# Reshaping a minibinder for an archaeal pilus assembly protein

Our target is a pilus assembly protein from Archaea, or possibly one domain of it.

Target sequence: MYADTDFFLALLKKNDWLKRNAERIYKNYKNEMWTSGLTLNELILISYREGNDPIEIVEKASRLIEIREPIIGTEGYLSACYLMKKYDMTPFDALHAVYCGKDAIISSDKKYDEIGLKRIKLEEK

We start from a 65-residue minibinder: MTLEEKIEKFIARLERELAEVREALARSSGKAAKYNRGRVRMLEGRLAIDRDFLEDLRKERAEQQ

Computed backbone of the complex, before any changes:
């Protein structure tokens, strides 16, 4: 199952309510989880904006969940652009969807339900 | 090449790759099977997106006629 940046933030930096849910999901599924380098890019951007240490955050994230770096090519970026236009998705959300494919996605973002992805709901107990 | 023709070409390439990965998955076990299942899921998702994309492009062209 694919974990988006939401999941990492809930584990590392978010409030206790989402953090508890994220820890439960992690405990149950950590050996079946993966994410892409896109999540690392997003964490770097967030750390830059918030004045946090990006080396610490990326190193921590890389120990938690398997990082896969599939090459999606120009075609994958065009597919993400299509999702952005059709569903009013942000760039990172659309790219996560392309990397996720037909896998389940761990996220609190209901937008993934609208595009037909199977979602492990981070916001639910 | 038009965008429509480009997406048609991408779909054809993705279909061929998916067939190859499904054959590889059928021969796989353990860690290799895990990776090949992931590849199948990604390719299936991309095909679904690109087929919808192509349909919308064709609809737009028809509406201009």
């Amino acid at each position: 199952m694919y974990a988006d940046t939401d999941f990492f933030l809930a584990l590392l930096k978010k409030n206790d309510w989402l953090k508890r849910n994220a820890e439960r999901i992690y405990k149950n599924y950590k050996n079946e989880m993966w994410t892409s380098g896109l999540t690392l890019n997003e964490l770097i951007l967030i750390s830059y904006r918030e004045g946090n240490d990006p080396i610490e955050i990326v190193e921590k994230a890389s120990r938690l969940i398997e990082i896969r770096e599939p090459i999606i090519g120009t075609e994958g970026y065009l597919s993400a652009c299509y999702l952005m236009k059709k569903y009013d998705m942000t760039p990172f959300d659309a790219l996560h969807a392309v990397y996720c494919g037909k896998d389940a996605i761990i996220s609190s973002d209901k937008k993934y339900d609208e595009i037909g992805l199977k979602r492990i709901k981070l916001e639910e107990k | 090449m038009t965008l429509e023709e480009k997406i048609e070409k991408f779909i054809a390439r993705l279909e061929r790759e998916l067939a190859e990965v499904r054959e590889a998955l059928a021969r796989s076990s353990g860690k290799a099977a895990k990776y090949n299942r992931g590849r199948v899921r990604m390719l299936e998702g991309r095909l679904a997106i690109d087929r919808d994309f192509l349909e919308d492009l064709r609809k737009e062209r028809a509406e201009q006629q």

The site on the target combines helical surfaces, around T74 to Y87 and V98 to C100, with loops around R68 to I72 and G101 to D103. The binder meets it with two helices, chiefly the second. Every structure and outcome here is computed, and nothing has been measured. Each variant is made from, and compared with, the best design so far, which we call the template.

## R46M and D52E

We begin with the double mutant R46M, D52E, and predicted binding is enhanced. In the binder's second helix, methionine gives up arginine's hydrogen bond to the backbone of target I72 and settles against G76 and V98. The longer glutamate keeps contact with target Y82 and reaches Y87, hydrogen bonding to both. Either change could be responsible, and both enter the template.

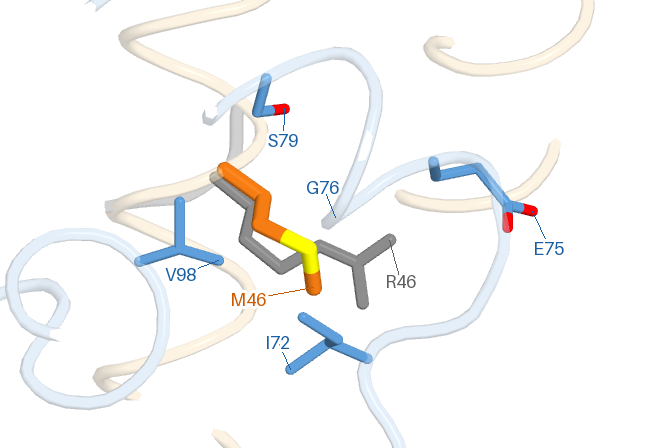
R46M beside target I72, G76 and V98, with the old side chain gray, the new one orange and target residues blue. Here and below, any dashes link polar atoms that lie close in one sampled model; the description keeps to bonds found in a majority of the models.

## R39A and R41Q

The R39A, R41Q variant is predicted to be a much weaker binder, so we discard it. Neither residue at binder position 39 holds a lasting contact with the target. Q41 keeps the backbone hydrogen bond to target K102 but loses the salt bridge to D103. We cannot divide the blame between the changes.

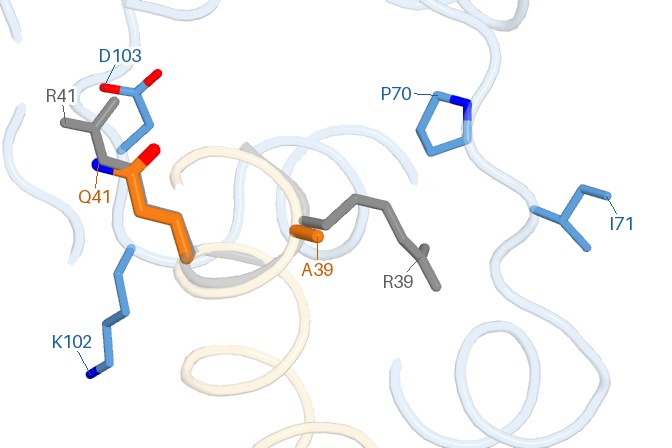
R39A and R41Q, with target P70, I71, K102 and D103.

## E44I

With E44I, predicted affinity falls sharply. The glutamate only grazes target K102, whereas isoleucine rests against it, and binder I7 gains contact with target L78. More contact is evidently not enough. Perhaps an acid simply suits the neighborhood of a lysine better.

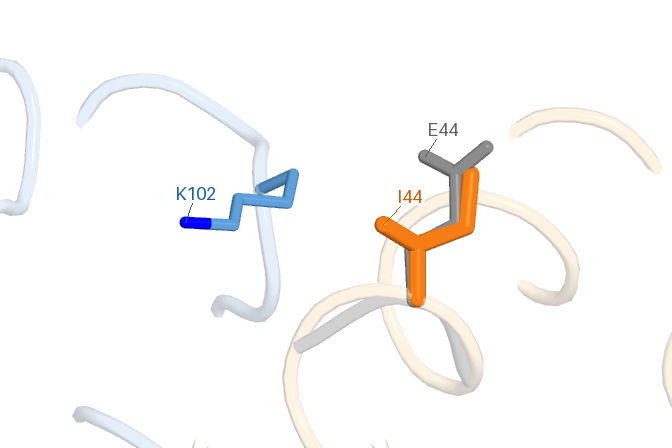
E44I next to target K102.

## F10W

For F10W, in the first helix, modelled binding deteriorates. Tryptophan lies against target E75 and L78 just as phenylalanine does, so the contacts do not explain the loss. The larger ring may fit less comfortably.

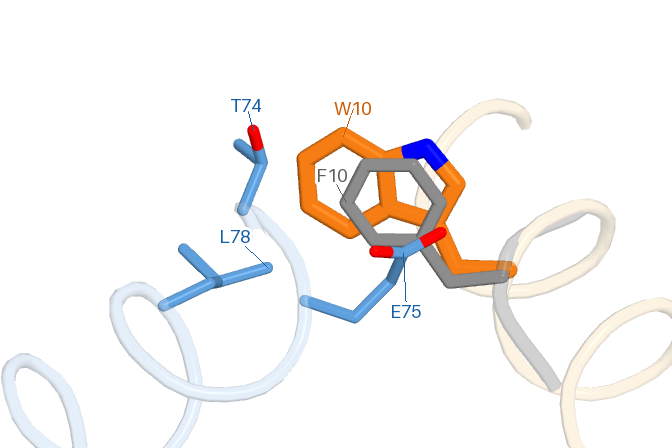
F10W with target T74, E75 and L78.

## F10R

In mutant F10R, predicted binding is greatly diminished. Arginine keeps the same neighbors and adds hydrogen bonds to target S79 and the E75 backbone. Further along, however, binder E52 and D56 each lose an interaction with target Y82. The new bonds may not repay the cost of confining a charge where a nonpolar ring sat.

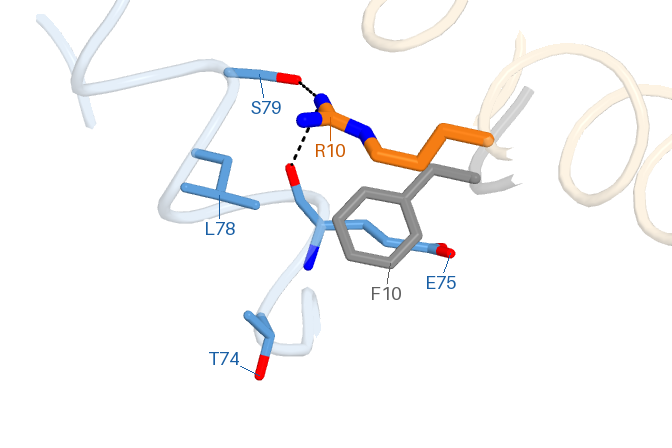
F10R with target T74, E75, L78 and S79.

## D56R

The D56R variant is modelled as a far weaker binder, and it cannot be placed on the target with any certainty. The aspartate, in the second helix, hydrogen bonds to target Y82 and forms a salt bridge with K86. Reversing its charge probably turns that attraction into repulsion.

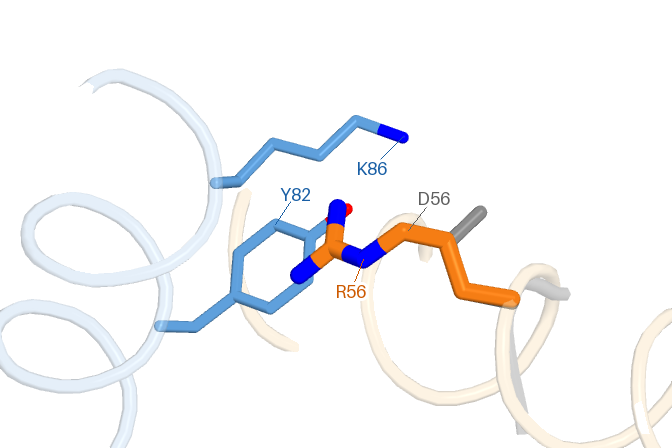
D56R, overlaid on the template's pose, with target Y82 and K86.

## K6R

Following K6R, predicted affinity increases. The lysine in the first helix has no persistent partner, but arginine forms a salt bridge with target E75 and leans on L78, which binder F10 no longer touches. Its longer reach and broad charged tip plausibly suit an acid beside a leucine. R6 joins the template.

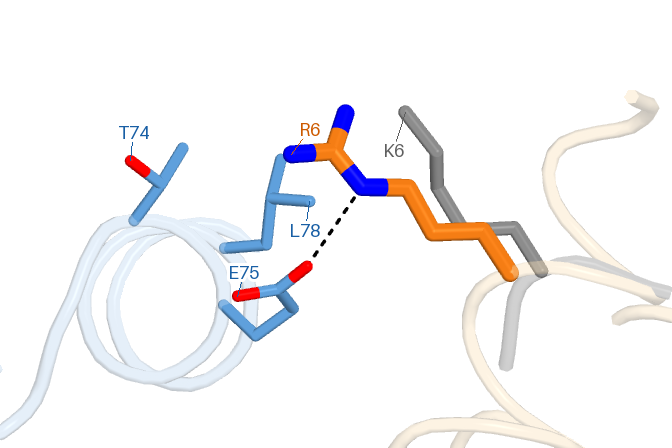
K6R with target T74, E75 and L78.

## F53R

For F53R, computed binding worsens. Arginine still lies against target Y82, but binder D56 no longer rests on that ring and R6 leaves target L78, while a few contacts appear elsewhere. A charged side chain is probably a poorer partner here than a nonpolar one.

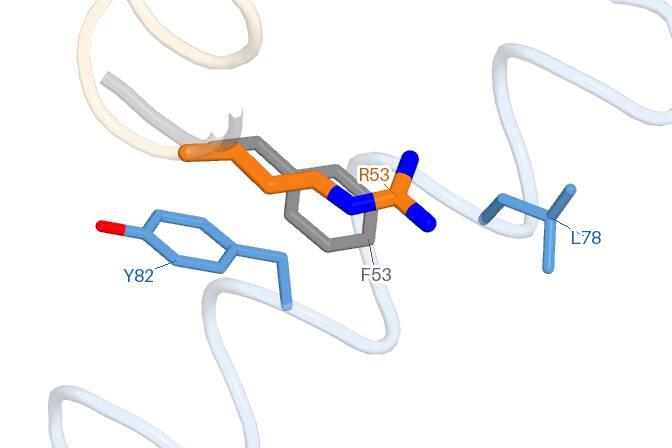
F53R with target L78 and Y82.

## M46S

Mutant M46S has diminished predicted binding. Methionine reaches target V98, while the short serine makes no lasting contact. This suggests that filling the space beside the valine is worthwhile.

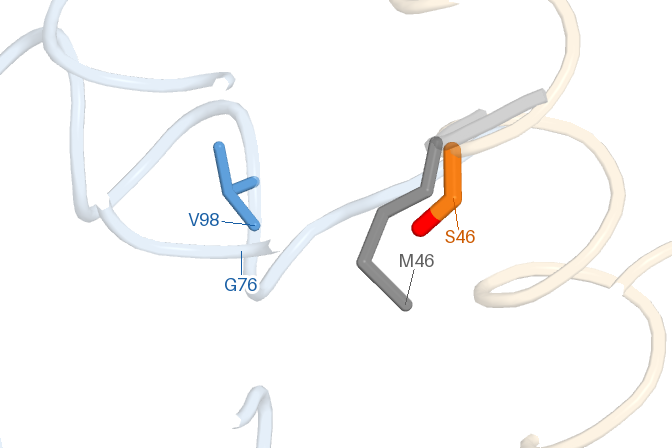
M46S with target G76 and V98.

## R41N and F53W

The R41N, F53W variant is predicted to be neither stronger nor weaker, and the template stays. Asparagine keeps the backbone hydrogen bond to target K102 without arginine's salt bridge to D103. Tryptophan spans target L78 and Y82, while binder R6 loses E75 and L78. The changes could each be neutral, or they could cancel.

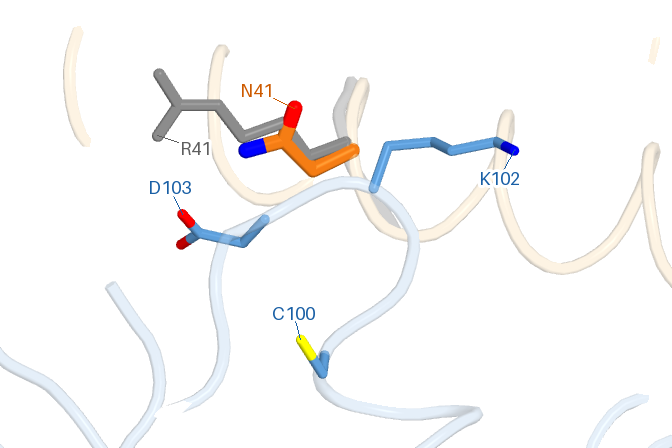
R41N with target C100, K102 and D103.

## F53M

After F53M, predicted affinity is maintained, and we keep the template. Methionine touches target L78 as well as Y82. Binder I7 and F10 also meet L78, while R6 loses its contacts. Position 53 apparently does not need an aromatic ring.

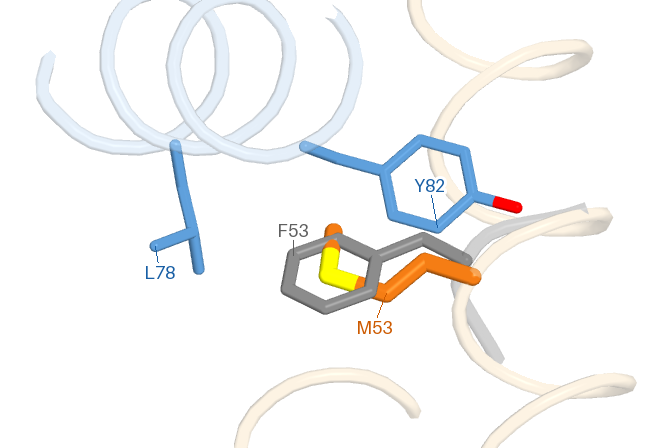
F53M with target L78 and Y82.

## F10Y

With F10Y, modelled binding declines. Tyrosine stays against target E75, and binder M46 trades target V98 for I72. The added hydroxyl gains no hydrogen bond to the target. Every replacement tried here is larger or more polar than phenylalanine, which may be why each fares worse.

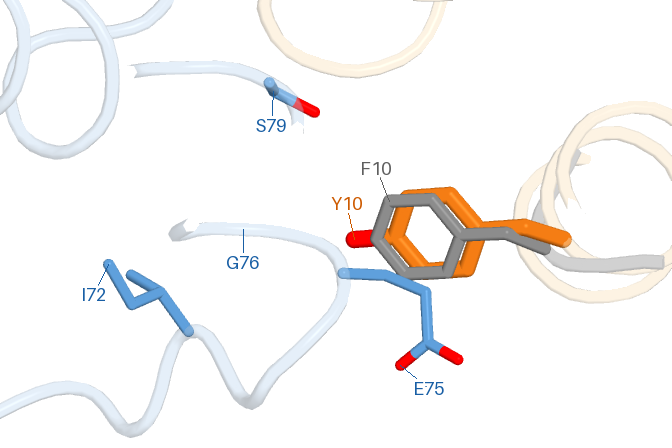
F10Y with target I72, E75, G76 and S79.

## L3N

In mutant L3N, predicted binding is severely reduced. Leucine, near the start of the first helix, only brushes target L78, and asparagine loses even that. Binder R6 also lets go of target E75 and L78, but F53M tolerates the same loss. The contacts therefore leave the size of the drop unexplained.

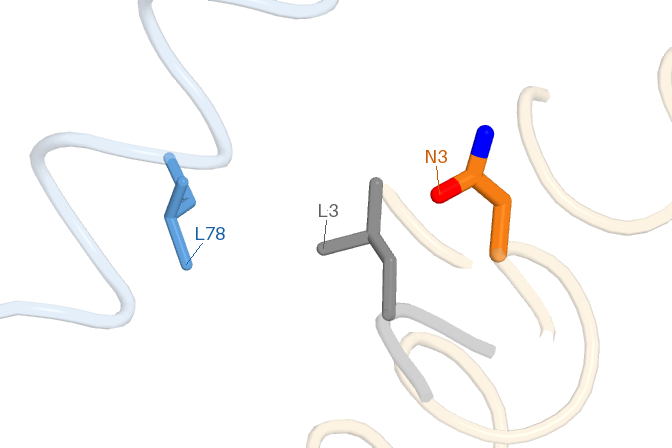
L3N near target L78.

## F53P

The F53P variant is expected to be a much weaker binder, and no reliable placement on the target emerges. Proline removes the ring that meets target Y82 and cannot donate a backbone hydrogen bond. It probably distorts the helix that carries most of the interface.

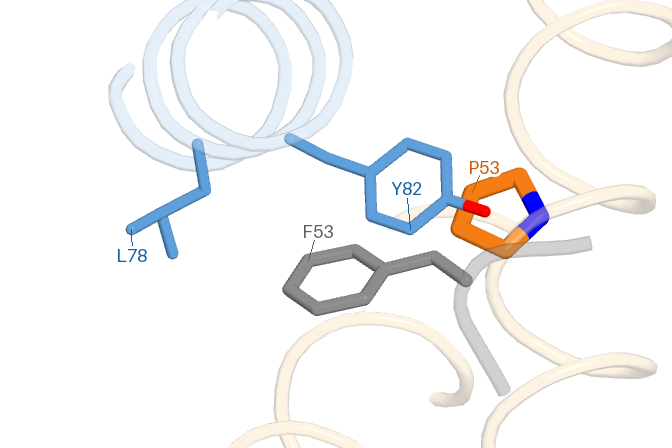
F53P with target L78 and Y82.

## D50K

Following D50K, predicted affinity drops steeply. Like aspartate, lysine hydrogen bonds to target S79, and it also reaches the backbone of E75. Binder R6 meanwhile loses its salt bridge to E75. A long, positive side chain may crowd a region already served by binder R6 and R13.

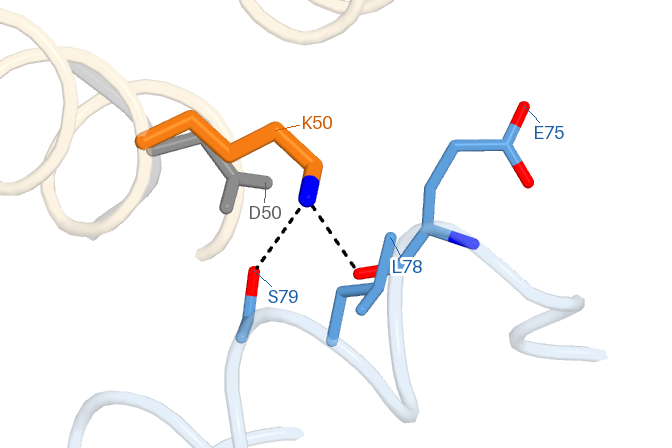
D50K with target E75, L78 and S79.

## D50N

For D50N, computed binding is about the same, so the template keeps aspartate. Asparagine preserves the hydrogen bond to target S79. Together with the lysine result, this suggests that a short polar side chain matters more than a negative charge.

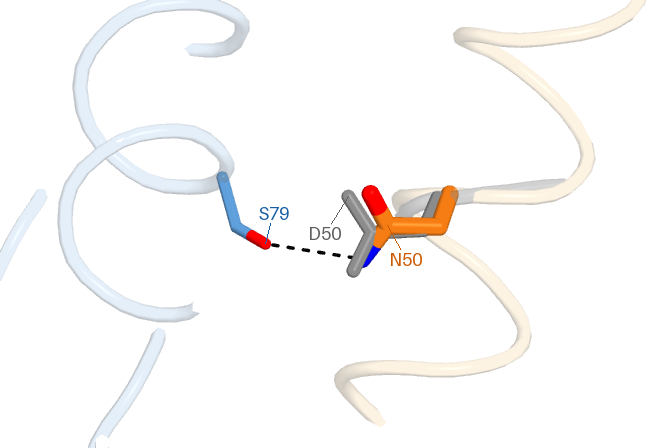
D50N beside target S79.

## R41N

With R41N alone, predicted binding is enhanced, and the change enters the template. The backbone hydrogen bond to target K102 survives, as does contact with K102 and D103, although the salt bridge goes. Binder Y35 now meets target R68, M42 reaches I72, and binder K34 no longer sits near the like charge of R68. The smaller side chain may let the helix seat better.

Looking back, F53W seems to have masked this gain, and losing the salt bridge is unlikely to explain the R39A, R41Q result by itself.

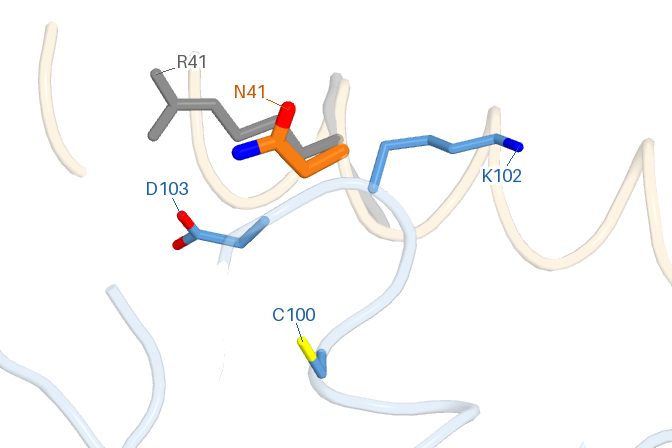
R41N with target C100, K102 and D103.

## L3A

The L3A variant is predicted to bind far more weakly. Alanine loses the light touch on target L78, and binder R6 again releases E75 and L78. Since alanine favors helices, helix propensity is an unlikely explanation for both changes at this position. Leucine's nonpolar bulk may help position the first helix.

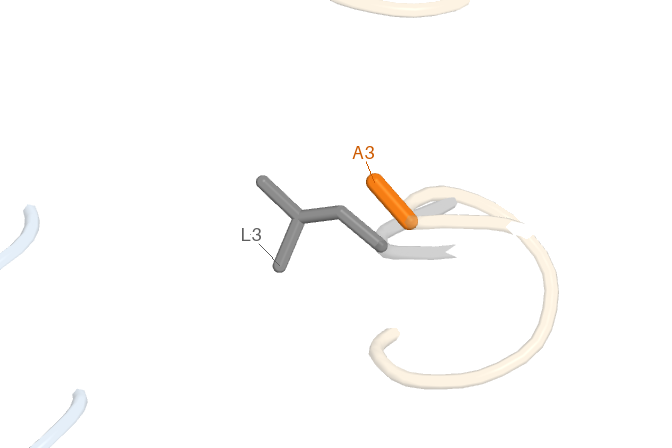
L3A, with the template overlaid on the variant's pose and no target residue near enough to draw.

## M42R

With M42R, predicted affinity decreases sharply. Methionine, in the second helix, nestles against target P70, I72 and Y99, and arginine retains only P70. Binder Y35 also loses target R68, and N41 loses D103. This largely nonpolar patch seems a poor home for a charge.

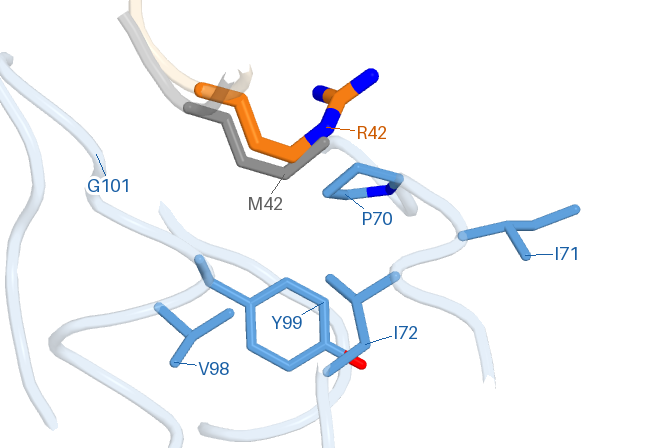
M42R with target P70, I72, V98 and Y99.

## The final design

The best design carries K6R, R41N, R46M and D52E. It is predicted to bind far better than the starting design, and its interface is modelled with confidence.

Final sequence: MTLEERIEKFIARLERELAEVREALARSSGKAAKYNRGRVNMLEGMLAIDREFLEDLRKERAEQQ

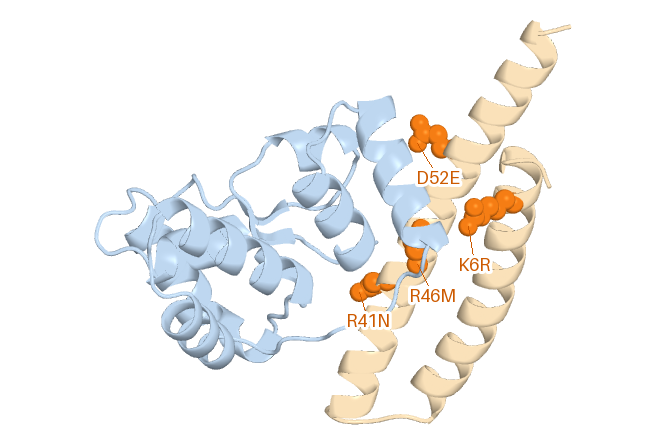
The final complex, with the target pale blue, the binder pale orange and the changed side chains as orange spheres.

## What this target wants

The predictions favor a long helix with nonpolar side chains at its center. Binder M42 covers target P70, I72 and Y99, M46 meets V98, and I49 lies against S79 and L83. Position 53 needs a sizable nonpolar partner for target Y82, either phenylalanine or methionine.

Around that center, the models favor well-matched polar groups. Binder position 41 does best with asparagine, its backbone bonding to target K102. Position 50 takes aspartate or asparagine for target S79. Binder D56 serves target Y82 and K86, and E52 reaches Y87, although E52 is never tested alone. On the first helix, binder R6 and R13 pair with target E75, and phenylalanine is preferred at position 10.

The predictions argue against arginine at binder positions 10, 42, 53 and 56, lysine at 50, proline at 53 and serine at 46. They also favor keeping binder L3 and E44, whose light contacts with the target understate the computed cost of replacing them.